The target was protein-glutamate O-methyltransferase from an unclassified Hydrogenobaculum.

Target sequence: MIGIGSGFPILSKSDKPTSQRSIQTQQEINQLKSIDQDVRAHEMAHKIAGGDLTGPVNYKYVVGPNGKKYAVGGDVSIDVSSGPTPQATIKKMERVIKAALAPVDPSAQDRAVAAQAQQQLNQAQMELSQEGSNVSIYA

Starting nanobody, numbered sequentially like the target: QVQLQESGGGLVQAGGSLRLSCKASGITISSYIMTWYRQAPGKERELVALIFPNGFTVTVDSVKGRFTISRDNVQNTVYLEMNNLKPEDTAVYYCNAELRFGPIDYWGQGTQVTVSS

Computed backbone of the complex, before any changes:
């Protein structure tokens, strides 16, 4: 078959011999940048939403082929302890739930923290209701 | 009750090949970042290669083209295929599993690789 009628795209590239390795290296760097952005955004969402309820962020790094460090994982603690009163606990647990679920894609651990906080919130609401009943009893 | 068991290490001459295996129990490896590390005597532990849940792999420059990380999700096993081995590859090789988010990771006990000249 003679495909002269369709023409050939002719592109001179001609560059130096390491181009195959350079393409794989650049693809690797691009993936690491994407992972790093996702990890930092995930942990920043916790920090922003949780404020003083959060501890420091701990990042896990790998070194890329360009010698730079990229975050590939992370964690941040969220204070899930109860408050000094049922009212304070309710207010705090509402903040904990929002902070734990703040990332776009909450982790299994984030969802577990939110579930624990919801349980504490429910218990505090019940305690507050019982306090209201007890206070209305007059001797 | 999470266990990572490395195997496949041993003594090999320079230029030879080995395949390390890391069989996991108590976790599903496709949900974890699985990593091979190595530690030579008197040196710090260093990353060699890793594989992400989505299958993306990273291999350090000193072994790129010679070592390949892979996994078999059915057998719940991670591999490190090591070709054209050099004396400087001599180390204890460790398997590590970690989630992208959260503080906990798991380590195997290591397997010795010795490359003689």

All structures and binding effects described here came from computation rather than measurement.

## Candidate 1

The binder received L50I, V58N, R100L and F101I. In CDR2, L50 had grazed target V62, and V58 target E28 and L32. In CDR3, R100 had rested on target V39 and shared a backbone hydrogen bond with G74, while F101 lay against target V39, H42 and S107.

Of the two designs, the incumbent was predicted to be much the better binder. The candidate had no reliable pose. Losing the flat ring at 101 may have mattered, though no edit was isolated.

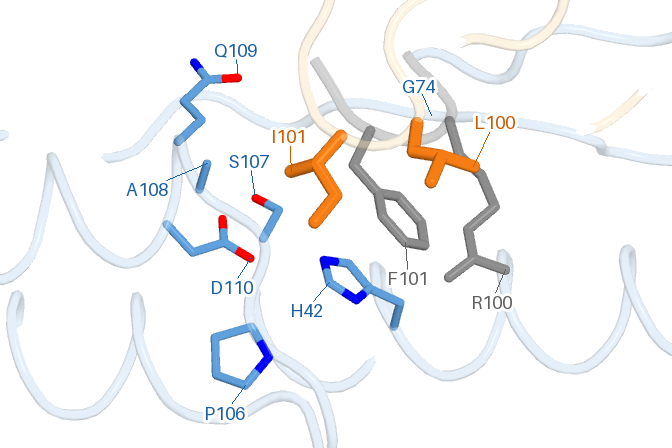
F101I and R100L, overlaid on the incumbent's pose near target H42, G74 and S107, with old side chains gray, new ones orange and target residues blue. In every panel, a dashed line is a polar contact in that particular model; the text goes by what most predictions agree on, which may be fewer bonds.

## Candidate 2

F56V shrank a CDR2 ring that had covered E28, Q31, L32 and I35 on a target helix. P103G removed a CDR3 proline that had leaned on target D75.

Introducing the pair sharply lowered predicted affinity, and no dependable placement emerged. Valine was probably too small to span the helical patch.

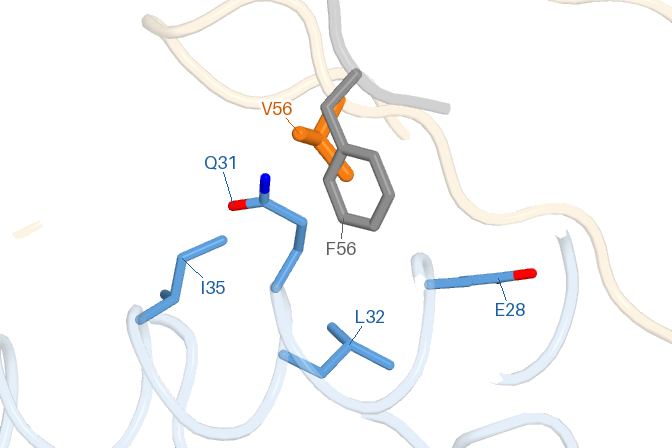
F56V beside target E28, Q31, L32 and I35.

## Candidate 3

L50A shortened a side chain that had brushed target V62. G102P replaced a CDR3 glycine whose backbone had hydrogen-bonded to that of target G74.

Relative to the incumbent, the modelled interaction was far weaker, with no settled orientation. Proline lacks an amide hydrogen and restricts the backbone, so it plausibly disrupted pairing with the target strand.

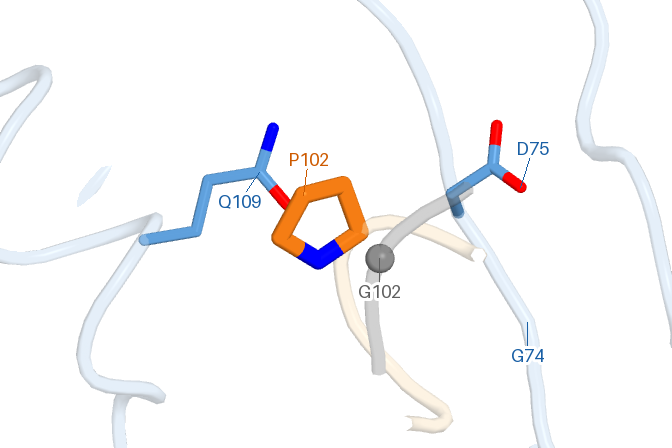
G102P, overlaid on the incumbent's pose near target G74 and D75.

## Candidate 4

This candidate combined F56R, L99R, R100Q and G102I. F56 had covered the target helix, and L99 in CDR3 had lightly touched target K60. R100 and G102 had both bonded to the backbone of target G74.

The prediction strongly favored the incumbent, and the candidate could not be placed with confidence. A charge against target L32 and I35, or a branched residue at the strand pairing, could each have contributed.

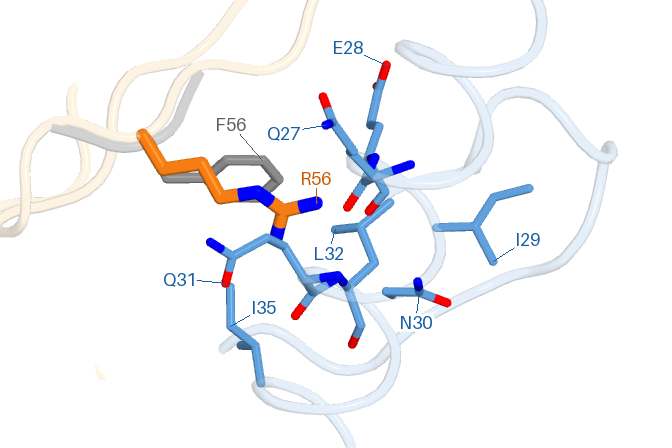
F56R, overlaid on the incumbent's pose near target E28, L32 and I35.

## Candidate 5

The edits were L50G, F56G, F101G and P103I. The original residues had met, respectively, the edge of target V62, the E28–I35 helical patch, the V39/H42/S107 site and D75.

Together they greatly reduced computed affinity and left the binding mode unresolved. Removing both phenylalanine rings presumably sacrificed much of the buried nonpolar surface.

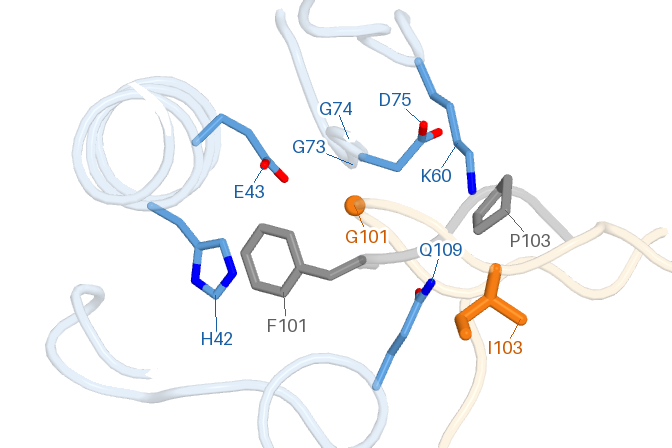
F101G and P103I, overlaid on the incumbent's pose near target H42 and D75.

## Candidate 6

F56Y added a hydroxyl to the ring on the target helix, and F101G deleted the ring against target H42. T59G, in CDR2, and L99V altered marginal contacts with target E28 and K60, respectively.

The interaction was predicted to be much weaker than the incumbent's. No credible pose resulted. Vacating the site beside target H42 was a likely cause, leaving tyrosine's own effect unknown.

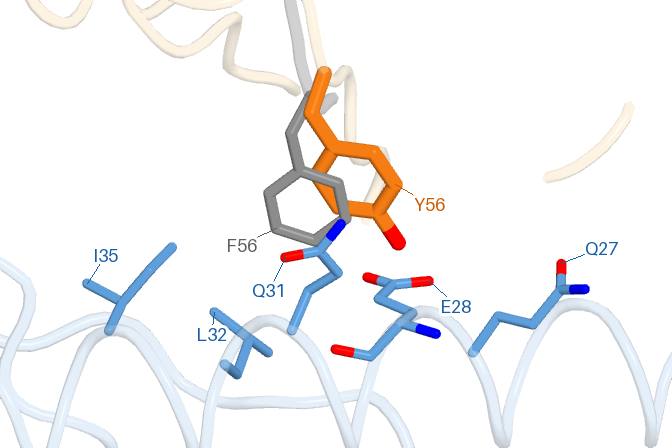
F56Y, overlaid on the incumbent's pose near target Q31, L32 and I35.

## Candidate 7

L50I and V58K changed residues that had skimmed target V62 and E28/L32, respectively. F101D and G102P replaced the ring on target V39 and H42 and the glycine bonded to target G74.

The incumbent was the better modelled binder by a wide margin, and the candidate's position was uncertain. Aspartate would bring negative charge near target E43, while proline may again have hindered backbone pairing.

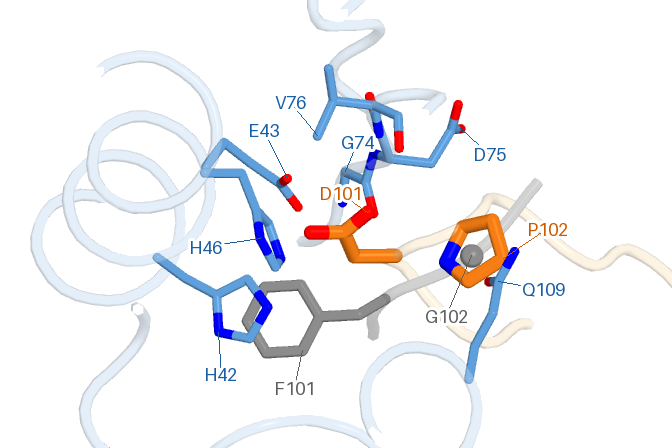
F101D and G102P, overlaid on the incumbent's pose near target H42, E43 and G74.

## Candidate 8

F56G and R100G removed side chains that had rested on the target's E28–I35 patch and V39, respectively.

These edits cut predicted affinity steeply, with no trustworthy arrangement of the complex. Glycine could in principle keep the backbone bond at 100, so lost packing or a looser loop seemed the likelier explanation.

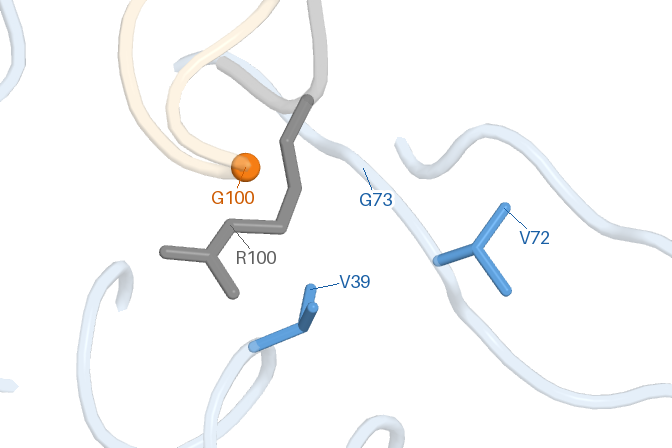
R100G beside target V39, V72 and G73.

## Candidate 9

The binder received L50A, F52T, F101V and G102R. F52, in CDR2, had bridged target I35 and V72. L50 had grazed target V62, F101 had occupied the site at target H42, and G102 had paired with target G74.

Computed binding was far weaker than for the incumbent, and no convincing pose was found. Threonine and valine probably filled their sites poorly, although arginine at 102 was also suspect.

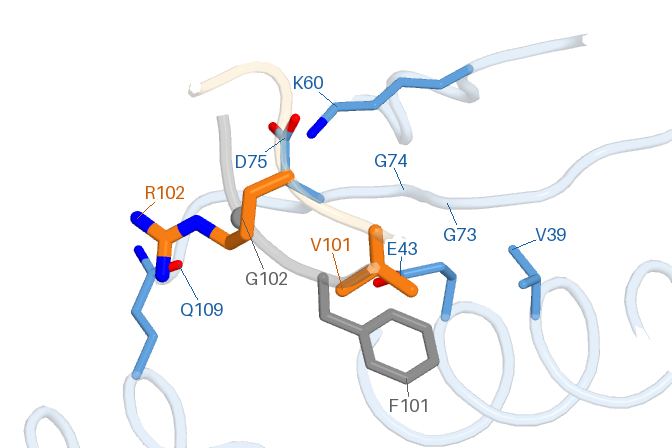
F101V and G102R, overlaid on the incumbent's pose near target V39 and G74.

## Candidate 10

I33K put a charge at a CDR1 position that had just reached target V72. F101L exchanged the ring against target V39, H42 and S107 for an aliphatic group.

Between the two designs, the incumbent was expected to bind much better. The candidate lacked a well-defined placement. Leucine may have been a poor substitute for a flat ring, or lysine may have been unwelcome near the nonpolar target V72.

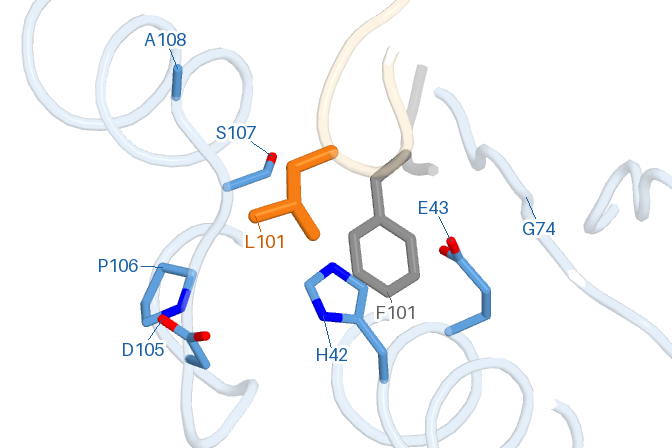
F101L, overlaid on the incumbent's pose near target H42, E43 and S107.

## Candidate 11

G102W and I104Y added aromatic bulk to CDR3. G102 had bonded to the backbone of target G74, whereas I104 had made no consistent contact.

Introducing them markedly lowered predicted affinity and yielded no reliable complex. Tryptophan probably crowded the close approach between the two backbones.

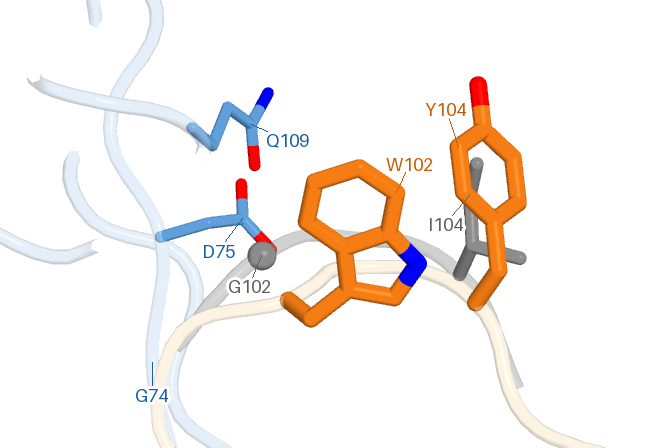
G102W and I104Y near target G74, D75 and Q109.

## Candidate 12

I33N and L50M changed light contacts with target V72 and V62, respectively. F56D replaced the ring on the target helix, and P103V the proline against target D75.

Relative to the incumbent, the modelled interaction weakened greatly, and its geometry was left in doubt. Aspartate at 56 would both give up nonpolar packing and face the like charge of target E28.

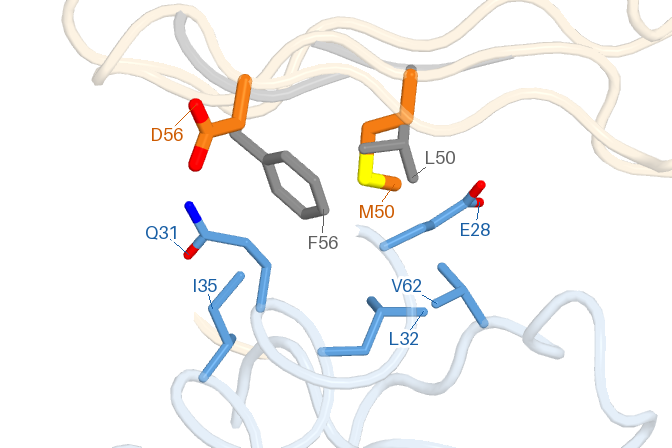
F56D and L50M, overlaid on the incumbent's pose near target E28, L32 and V62.

## Candidate 13

F52L altered the residue between target I35 and V72, and G102L added a side chain at the backbone contact with target G74.

The incumbent was by far the better predicted binder, with no secure pose for the candidate. Every candidate replacing G102 had fared similarly, suggesting little room for a side chain there.

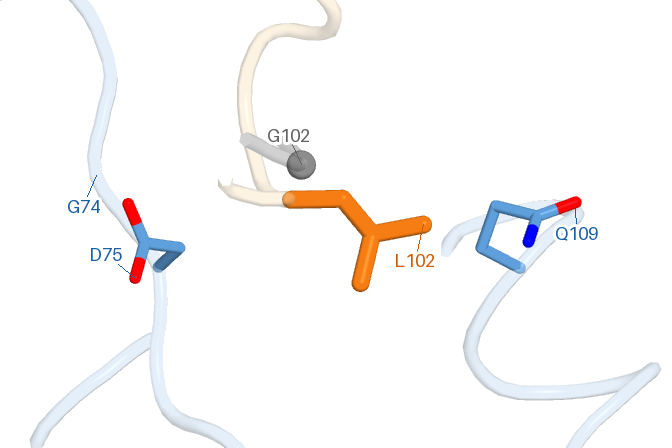
G102L beside target G74, D75 and Q109.

## Candidate 14

F52L was paired with R100Q. F52 had sat on target I35 and V72, while R100 had lain against target V39 and bonded to the backbone of G74.

Introducing the pair raised predicted affinity, and this candidate became the incumbent. L52 kept both nonpolar contacts. Q100 no longer leaned on target V39, but it retained the G74 bond and added a hydrogen bond to the backbone of target V72. Glutamine's amide plausibly suited the exposed strand edge, though the two edits' contributions were not separated. Both had appeared in candidates that replaced G102, further implicating that replacement.

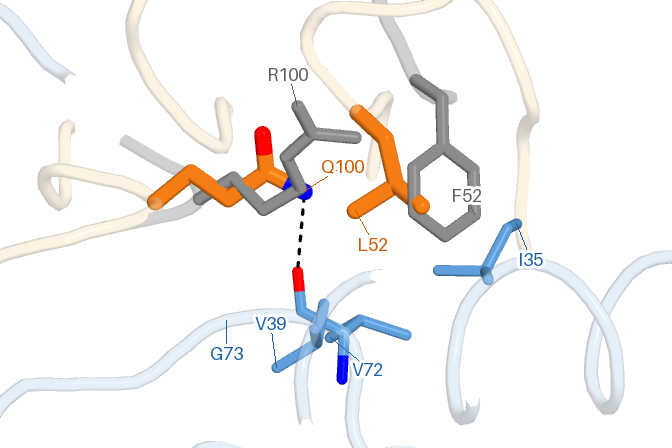
R100Q and F52L beside target I35, V39 and V72.

## Candidate 15

On the new incumbent, L52N made the contact with target I35 and V72 polar. F101W enlarged the ring against target V39, H42 and S107.

The computed interaction became much weaker, and no clear binding mode remained. Asparagine was probably ill suited to two aliphatic neighbors, and tryptophan may have been too large for its site.

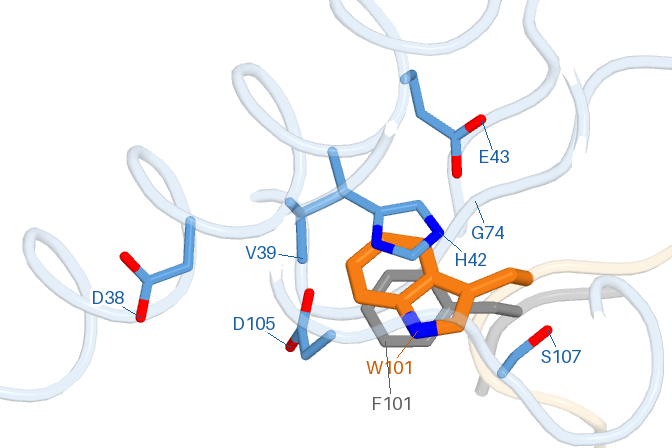
F101W beside target V39, H42, E43 and S107.

## Candidate 16

L52R introduced a charge where leucine had met target I35 and V72. F101T placed a small polar residue where the ring had met target V39, H42 and S107.

Of the two, the incumbent was predicted to bind far better, and the candidate was not confidently positioned. Burying a charge at 52 or underfilling the site at 101 could have accounted for this.

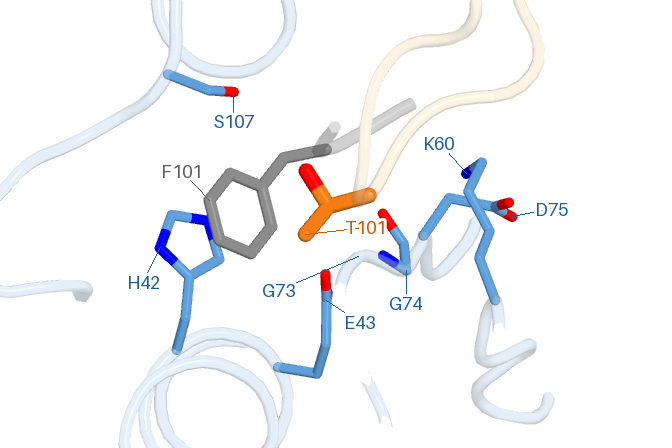
F101T, overlaid on the incumbent's pose near target H42, E43 and S107.

## Candidate 17

CDR3 received L99G, F101H, P103G and I104V. In the incumbent, L99 had grazed target K60 and Q109, and I104 had grazed Q109. F101 had packed against target V39, H42 and S107, and P103 against target D75.

These edits increased predicted affinity, and all were kept. H101 preserved the ring's contacts and added a hydrogen bond to target E43. G99 and V104 made no persistent contact, and G103 only brushed target Q109. At target K60, binder I33 gained packing and framework Y37 a hydrogen bond, while G102 lost a backbone hydrogen bond.

Histidine plausibly supplied a similarly flat ring with a polar edge, and the glycines may have let the loop resettle, but no single edit could be credited. The retention of P103G here pointed toward F56V as the liability in candidate 2.

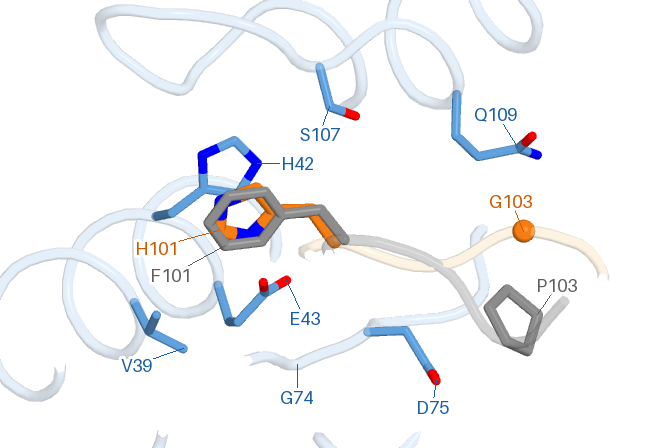
F101H and P103G near target V39, H42, E43, D75 and S107.

## Resulting design

Candidate 17 was the best overall, carrying F52L, L99G, R100Q, F101H, P103G and I104V. It had a confidently modelled interface and was predicted to bind far better than the starting nanobody.

Final sequence: QVQLQESGGGLVQAGGSLRLSCKASGITISSYIMTWYRQAPGKERELVALILPNGFTVTVDSVKGRFTISRDNVQNTVYLEMNNLKPEDTAVYYCNAEGQHGGVDYWGQGTQVTVSS

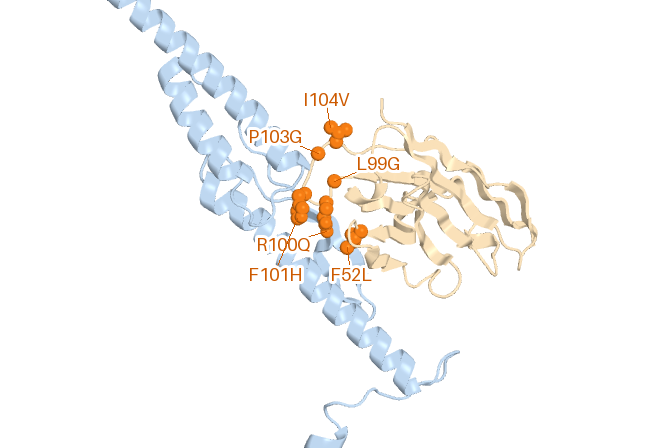
The whole final complex, with the target pale blue, the binder pale orange and side chains differing from the start as orange spheres.

## What the predictions favored

In CDR3, the predictions favored backbone pairing of binder positions 100 and 102 with target G74, with glutamine at 100 also bonding to the V72 backbone and glycine at 102. Position 101 suited a single flat ring against target V39, H42 and S107, with histidine also reaching E43. Positions 99, 103 and 104 tolerated smaller residues.

In CDR2, they favored phenylalanine at 56 across target E28, Q31, L32 and I35, and a sizeable nonpolar residue at 52 against target I35 and V72. Binder L50 and V58 packed against target V62. Binder I33, Y37 and E98 engaged target K60, the last through a salt bridge, and framework K64 formed another with target E28.

The predictions disfavored candidates that replaced F56 or G102, made position 52 polar or charged, or put small, aliphatic, acidic or oversized residues at 101. Because every candidate combined edits, these position-specific preferences remained inferences.